The target is 3-hydroxybutyryl-CoA dehydrogenase from Bacillales.

Target sequence: MDFQNITIAGSGVLGSQIAYQTAFKGFHVYVYDISAEAIEQAKERISGLKARYRKDLGATEQEVDAAYNRISFSDDLGQAVASADLVIEAIPEVVSIKTDFYQKLGKLAPKKNGLCNELIDPTAKPVC

Starting minibinder sequence: EKTLKIVLELVLEKLAENPGEKGVTMWVPGGDDDEVEEDSLDAFPNARVYKEDGYLRIELRPPQ

Folding the sequences together gives this model.
Amino acid sequence: MDFQNITIAGSGVLGSQIAYQTAFKGFHVYVYDISAEAIEQAKERISGLKARYRKDLGATEQEVDAAYNRISFSDDLGQAVASADLVIEAIPEVVSIKTDFYQKLGKLAPKKNGLCNELIDPTAKPVC
Amino acid sequence: EKTLKIVLELVLEKLAENPGEKGVTMWVPGGDDDEVEEDSLDAFPNARVYKEDGYLRIELRPPQ
């Protein structure tokens, strides 16, 4: 499976670092969080990582700007995962926040064979 | 060249750089569990891989 579009759900310290490193490696990245305020904080946190990459990795201004430009930001989970090949969850360990995220993500599952519940059984086909 | 292994390696790197983080869950839409290379999880002894709601779910936790 060839991954091109990666979504990072949660933009705290870990999520922002994962998002920027993923973009620096050349992936197209969405950063999802629950509000416009959280998104603005994410942009500030990720912009700070540019300087670290220039200093510590010797990255050029062009390379750090190109990485940043591969990142799109959204507070709409459906938009953020619509084209995702992979979703990386870096959400705080708070039950209500994780439960809300899992319910929304489950409703956005891709429409392939197996829209129905699946049992993990390598010899069985999915049924509806 | 843009593979799940590259993403697993960078996630491992960022978890190692942030001690105190409890882990990361990854969700692969329509993915199969044979897409995870066995040795890429050696640093995550409590990692779990299973299918859930049309995704391959990969739970990664840092080693103790």

All structures and effects described here come from computation, not from experiment.

Would the binder be expected to bind better or worse after changing its Lys14 to Tyr, Trp27 to Val and Lys51 to Glu?

Prediction: Far worse, so the starting design remains the current lead. In it, Lys14 on the first helix lies against target Gln17, Ile18 and Gln21. Trp27, on the first strand, pairs with the backbone of target Val87 and covers Tyr102 and Leu105, while Lys51 is peripheral. The variant cannot be placed reliably on the target, leaving the cause unclear.

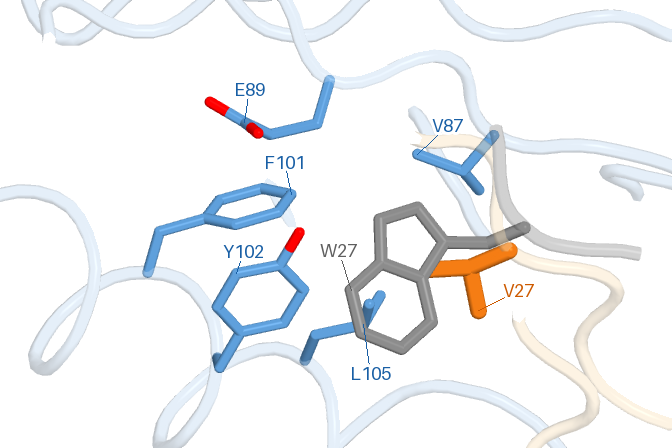
Binder Trp27 to Val, with the old side chain gray, the new one orange, and target residues including Val87, Tyr102 and Leu105 blue. Throughout, dashed lines are the polar contacts of just the one model drawn; the discussion ignores those that don't recur across predictions.

Do Leu10 to Ile, Trp27 to Ile and Tyr55 to Arg rate as positive, negative or null for predicted affinity?

Prediction: Null, most likely, and the lead stands. Helix position 10 trades target Ile18 for Lys25. Ile27 loses a hydrogen bond to target Glu89 but keeps the strand pairing and nonpolar contacts. On the third strand, Arg55 bonds to the backbone of target Leu105, as tyrosine does.

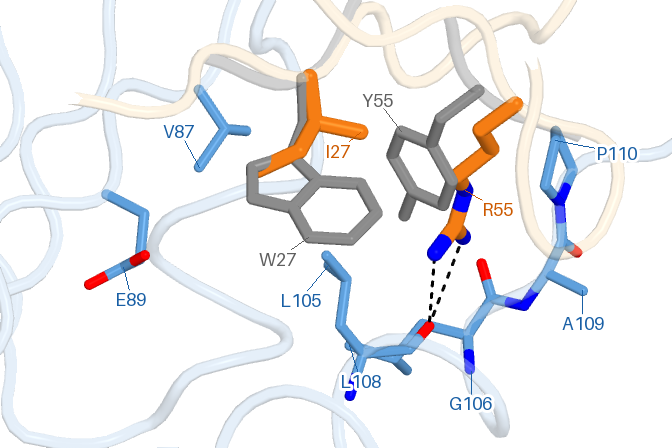
Trp27 to Ile and Tyr55 to Arg, with target Val87, Glu89 and Leu105.

Does the variant with Val7 to Leu, Glu38 to Arg and Lys51 to Arg gain or lose modelled affinity?

Prediction: It gains affinity and becomes the current lead. Val7, on the first helix, touches target Phe27 and Leu86, and the longer leucine also reaches target Phe3 and Ile6. Neither arginine makes a lasting contact, so better filling of this hydrophobic pocket is the likeliest explanation, though it is not tested alone.

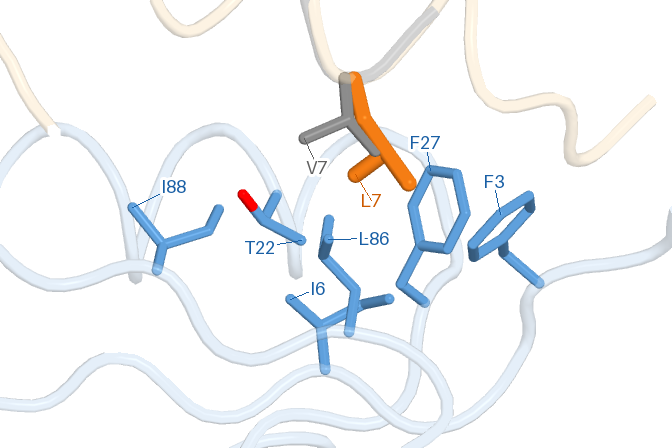
Val7 to Leu, with target Phe3, Ile6, Phe27 and Leu86.

Would modelled binding be better or worse after Thr3 to Glu, Glu52 to Tyr and Arg57 to Tyr?

Prediction: Worse, apparently, and the mutations are dropped. Glu3 brings a negative charge near target Asp2, and binder Lys2 loses its hydrogen bonds to target Phe3 and Gly26. Repulsion may unsettle the start of the helix. On the strands, Tyr52 gains target Glu118, while Tyr57 only grazes the target.

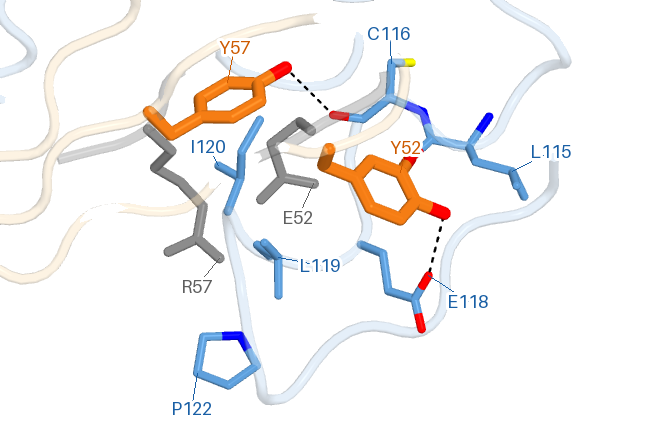
Glu52 to Tyr and Arg57 to Tyr, with target Glu118, Ile120 and Pro122.

Are Lys14 to Ile, Thr25 to Lys and Trp27 to Phe positive, negative or null for computed affinity?

Prediction: Null, most likely, so nothing is kept. The binder shifts, yet Ile14 meets the same target residues as lysine. Binder positions 25 and 27 still pair with target Glu89 and Val87 through backbone atoms, which may explain why these side chains are tolerated.

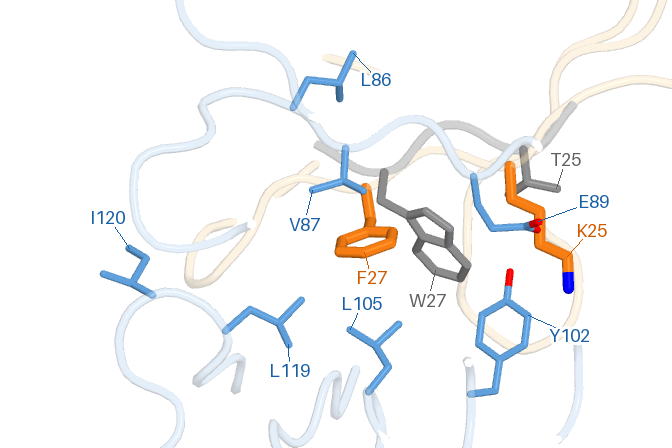
Trp27 to Phe and Thr25 to Lys, with target Val87, Glu89 and Leu105.

Is predicted affinity gained or lost with Lys2 to Arg, Ile6 to Ala and Leu7 to Tyr?

Prediction: It is lost, and the lead holds. On the first helix, Arg2 gives up a hydrogen bond to target Gly26, and Ala6 no longer reaches target Phe27. Tyr7 bonds to target Thr22, but binder Leu10 and Val11 lose packing, suggesting that the ring crowds its neighbours.

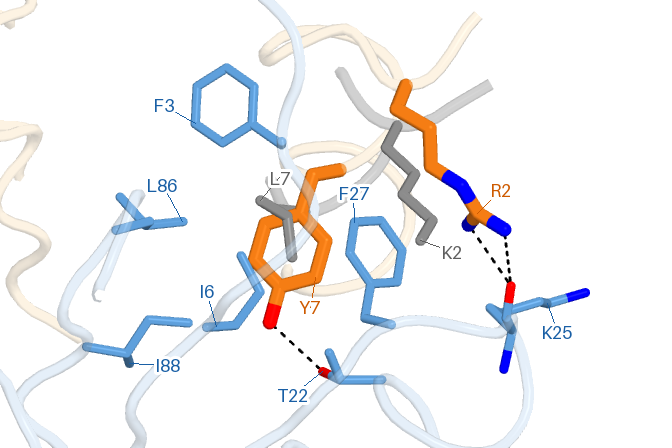
Leu7 to Tyr and Lys2 to Arg, with target Phe3, Thr22 and Phe27.

Should we expect better or worse binding after Lys14 to Leu, Met26 to Leu and Glu52 to Lys?

Prediction: Neither, it should be similar, and the lead is unchanged. Leucine at binder position 14 keeps target Gln17 and Ile18 but releases Gln21. On the first strand, Leu26 covers target Leu86 and Ile88 as methionine does, a conservative nonpolar exchange. Lys52 stays off the interface.

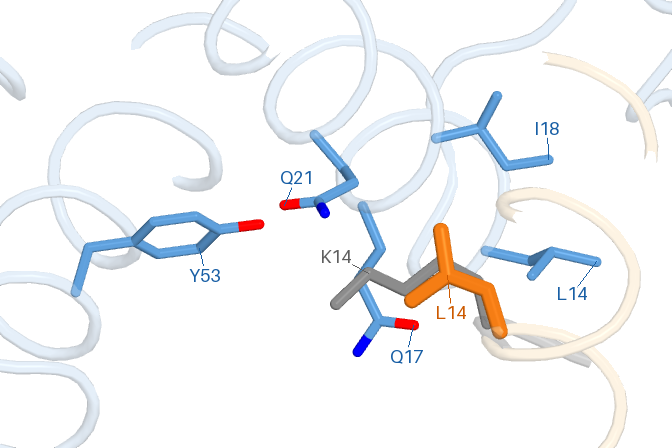
Lys14 to Leu, with target Gln17, Ile18 and Gln21.

How would you rate Asn18 to Met, Trp27 to Ile and Tyr55 to Arg for predicted affinity: positive, negative or null?

Prediction: Null, most likely, and the step is set aside. Loop residue Met18 exchanges a hydrogen bond to target Gln17 for packing that extends to Val13. Ile27 keeps the strand pairing but covers less surface, and Arg55 bonds to the target backbone at Leu105 and Leu108. The binder shifts, and gains seem to offset losses.

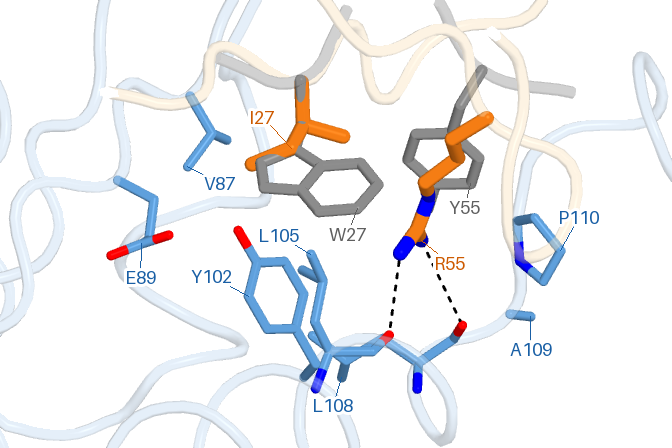
Trp27 to Ile and Tyr55 to Arg, with target Val87, Tyr102 and Leu108.

Does modelled affinity rise or fall with Lys2 to Arg, Leu4 to Ala and Lys14 to Tyr?

Prediction: It falls sharply, so the lead stays. Arg2 and Ala4 still touch target Phe3. Tyr14 bonds to target Gln17 but leaves Ile18 and Gln21, while binder Leu10, Val11 and Asn18 each lose a contact. Tyr14 also appears in the first step's large loss, so it may fit poorly against the target helix, although neither step isolates it.

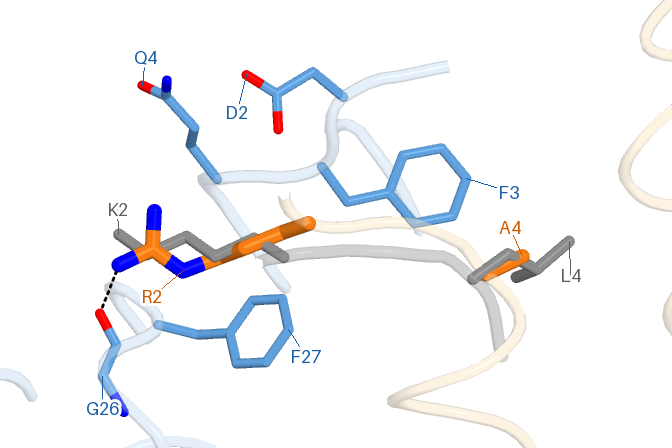
Lys2 to Arg and Leu4 to Ala, with target Asp2, Phe3 and Phe27.

Would the binder be predicted to bind better or worse after Trp27 to Ile, Pro29 to Met and Tyr55 to Arg?

Prediction: Better, and all three enter the current lead. Pro29, just past the first strand, only skims the target. Met29 packs along target Ala84 to Val87 and against Pro110, and pairs with the backbone of Asp85. Unlike proline, it has an amide hydrogen to donate. The other two mutations have appeared together in neutral steps, which points to Met29 as the source of the gain.

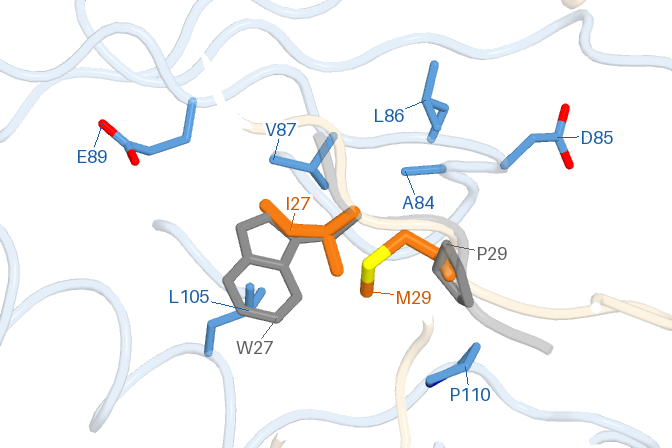
Trp27 to Ile and Pro29 to Met, with target Asp85, Val87 and Pro110.

Is the computed effect of Thr25 to Leu, Ile27 to Trp and Met29 to Ile positive, negative or null?

Prediction: Negative, most likely, and none is retained. All three positions keep their backbone bonds, and Ile29 touches the same residues as methionine. Trp27 trades packing on target Val87 for Leu105. Branched isoleucine may fit less snugly than flexible methionine, but the contacts do not clearly explain the loss.

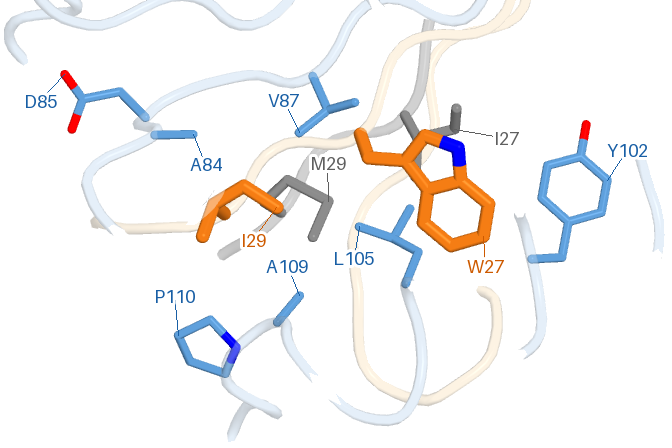
Met29 to Ile and Ile27 to Trp, with target Asp85, Val87 and Leu105.

Does the variant with Leu7 to Tyr, Leu10 to Phe and Val36 to Met gain or lose predicted affinity?

Prediction: It loses a great deal and is discarded. Tyr7 again bonds to target Thr22, but abandons target Phe3 and Ile6, while Phe10 adds target Lys25. Met36, on the second helix, loses valine's contacts with target Met1 and Phe3, and binder Thr3 lets go too. The two rings plausibly push the binder away from the target's N-terminus.

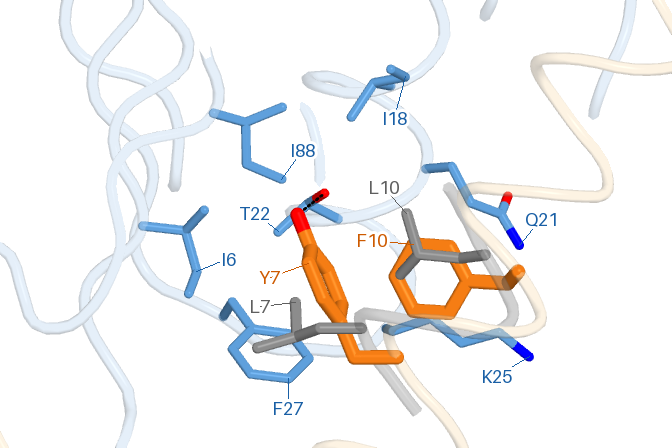
Leu7 to Tyr and Leu10 to Phe, with target Ile6, Thr22 and Lys25.

Would computed binding be better or worse after Asn18 to His, Val24 to Met and Arg57 to Val?

Prediction: Worse, apparently, leaving the lead in place. His18 keeps the bond to target Gln17, and Met24 on the first strand gains packing against target Leu14, Ile18, Ile88 and Ala90. However, binder Val11 loses target Ile88, and position 57 loses target Tyr102. The new contacts may simply displace better ones.

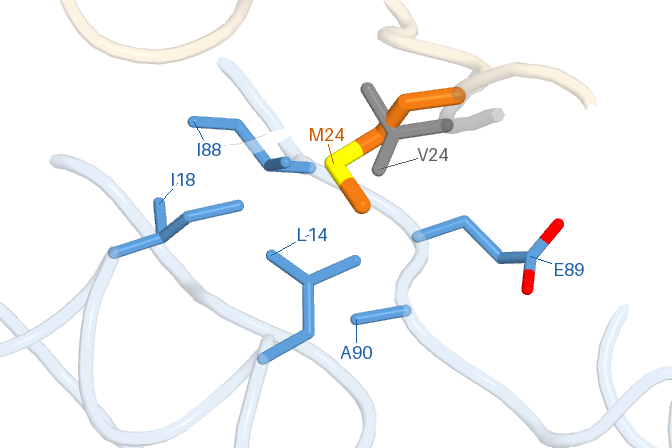
Val24 to Met, with target Leu14, Ile18, Ile88 and Ala90.

Do Leu7 to Val, Leu15 to Phe and Glu17 to Arg count as positive, negative or null for modelled affinity?

Prediction: Negative, most likely, so they are dropped. Val7 keeps target Phe27 but falls short of target Phe3 and Ile6. Farther along the helix, Phe15 and Arg17 make little or no contact. This reverses the earlier change at position 7 and supports the idea that the pocket favors leucine's length.

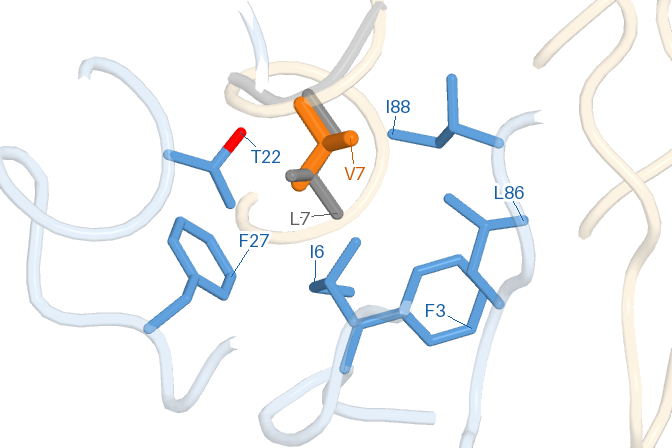
Leu7 to Val, with target Phe3, Ile6 and Phe27.

Is expected affinity gained or lost with Val11 to Met, Asn18 to Leu and Ile27 to His?

Prediction: It is lost, and the lead stands. Met11 keeps the helix's contacts with target Ile18 and Ile88, while Leu18 forfeits the hydrogen bond to target Gln17. His27 bonds to target Glu89 but sets a polar ring against Val87 and Leu105. Either change in polarity could contribute.

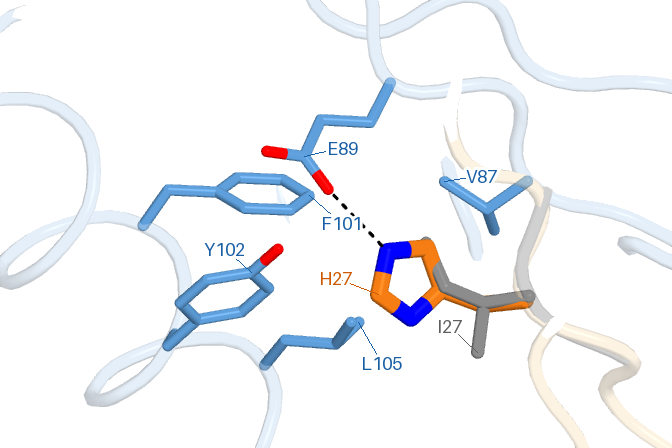
Ile27 to His, with target Val87, Glu89 and Leu105.

Should we expect stronger or weaker binding after Ile6 to Val, Glu35 to Gln and Arg55 to Lys?

Prediction: Neither, it should be similar, and nothing carries forward. Val6 retains target Phe27 while losing Lys25, and binder positions 35 and 55 hardly engage the target before or after. Binder Lys2 replaces Thr3 in bonding to target Phe3, apparently an even exchange.

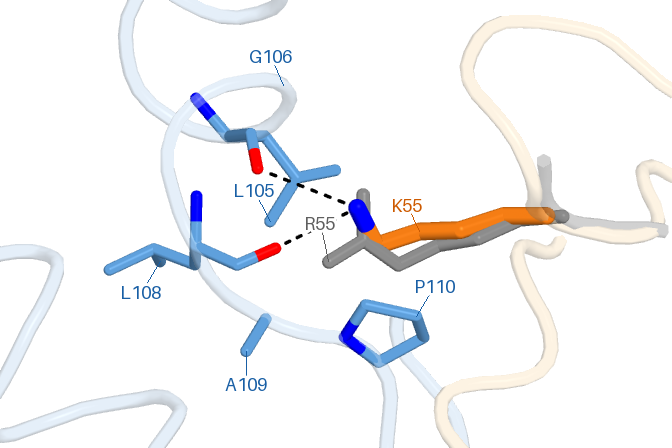
Arg55 to Lys, with target Leu105, Ala109 and Pro110.

Are Gly30 to Lys, Asp34 to Glu and Glu52 to Arg positive, negative or null for predicted affinity?

Prediction: Positive, most likely, and this variant becomes the current lead. Loop residue Gly30 only brushes target Asp85, whereas Lys30 rests against it and pairs with its backbone. Lysine may steady the loop, and its charge suits an acidic neighbour. Glu34 and Arg52 make no lasting contact, though indirect contributions remain possible.

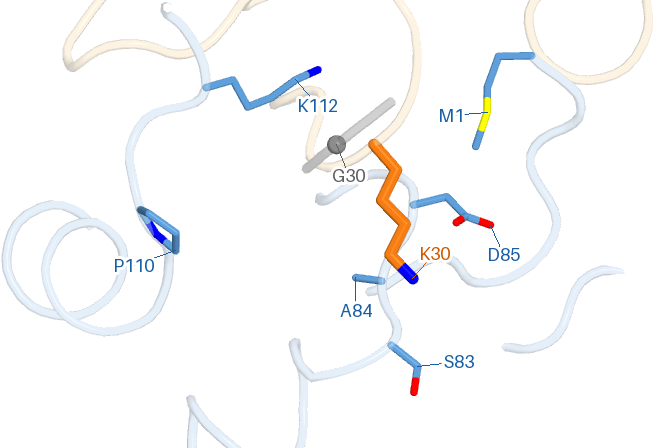
Gly30 to Lys, with target Ala84, Asp85 and Lys112.

Does the variant with Leu10 to Ile, Met26 to Leu and Leu56 to Phe gain or lose computed affinity?

Prediction: It loses heavily and is not kept. Ile10 and Leu26 preserve their positions' contacts, and each has appeared in a neutral step. Binder Ile6 loses target Lys25 and binder Val36 loses target Phe3, which hardly explains so large a drop. Phe56, on the third strand, stays clear of the target and might disturb the binder's own fold.

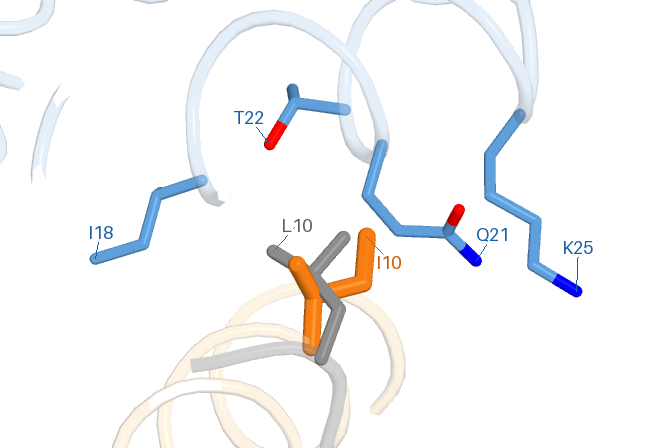
Leu10 to Ile, with target Gln21, Thr22 and Lys25.

The best design overall is the lead formed by adding Lys30, Glu34 and Arg52 to the earlier Leu7, Arg38, Arg51, Ile27, Met29 and Arg55. It is predicted to bind far better than the start.

Final sequence: EKTLKILLELVLEKLAENPGEKGVTMIVMKGDDEEVERDSLDAFPNARVYRRDGRLRIELRPPQ

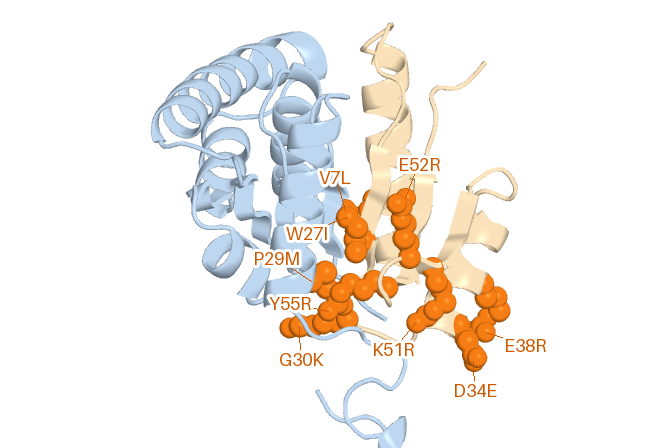
The final complex, with the target pale blue, the binder pale orange and side chains that differ from the start as orange spheres.

The predictions favor a binder that lays a helix over the target's hydrophobic surface and pairs a strand with the target backbone from Asp85 to Glu89. On the binder helix, they favor leucine at position 7, reaching target Phe3, Ile6 and Phe27, with aliphatic side chains at binder positions 6, 10 and 11. Position 14 accepts lysine, isoleucine or leucine, and Asn18 supplies a hydrogen bond to target Gln17.

Along the binder strand, they favor intact backbone pairing at positions 25 and 27 and nonpolar side chains at 26 and 27. Methionine at 29 and lysine at 30, in place of proline and glycine, extend that pairing to target Asp85.

The predictions argue against tyrosine at binder positions 7 or 14, shortening Leu7, and, more tentatively, histidine at 27 or phenylalanine at 56. Each warning is inferred from mutations made in groups.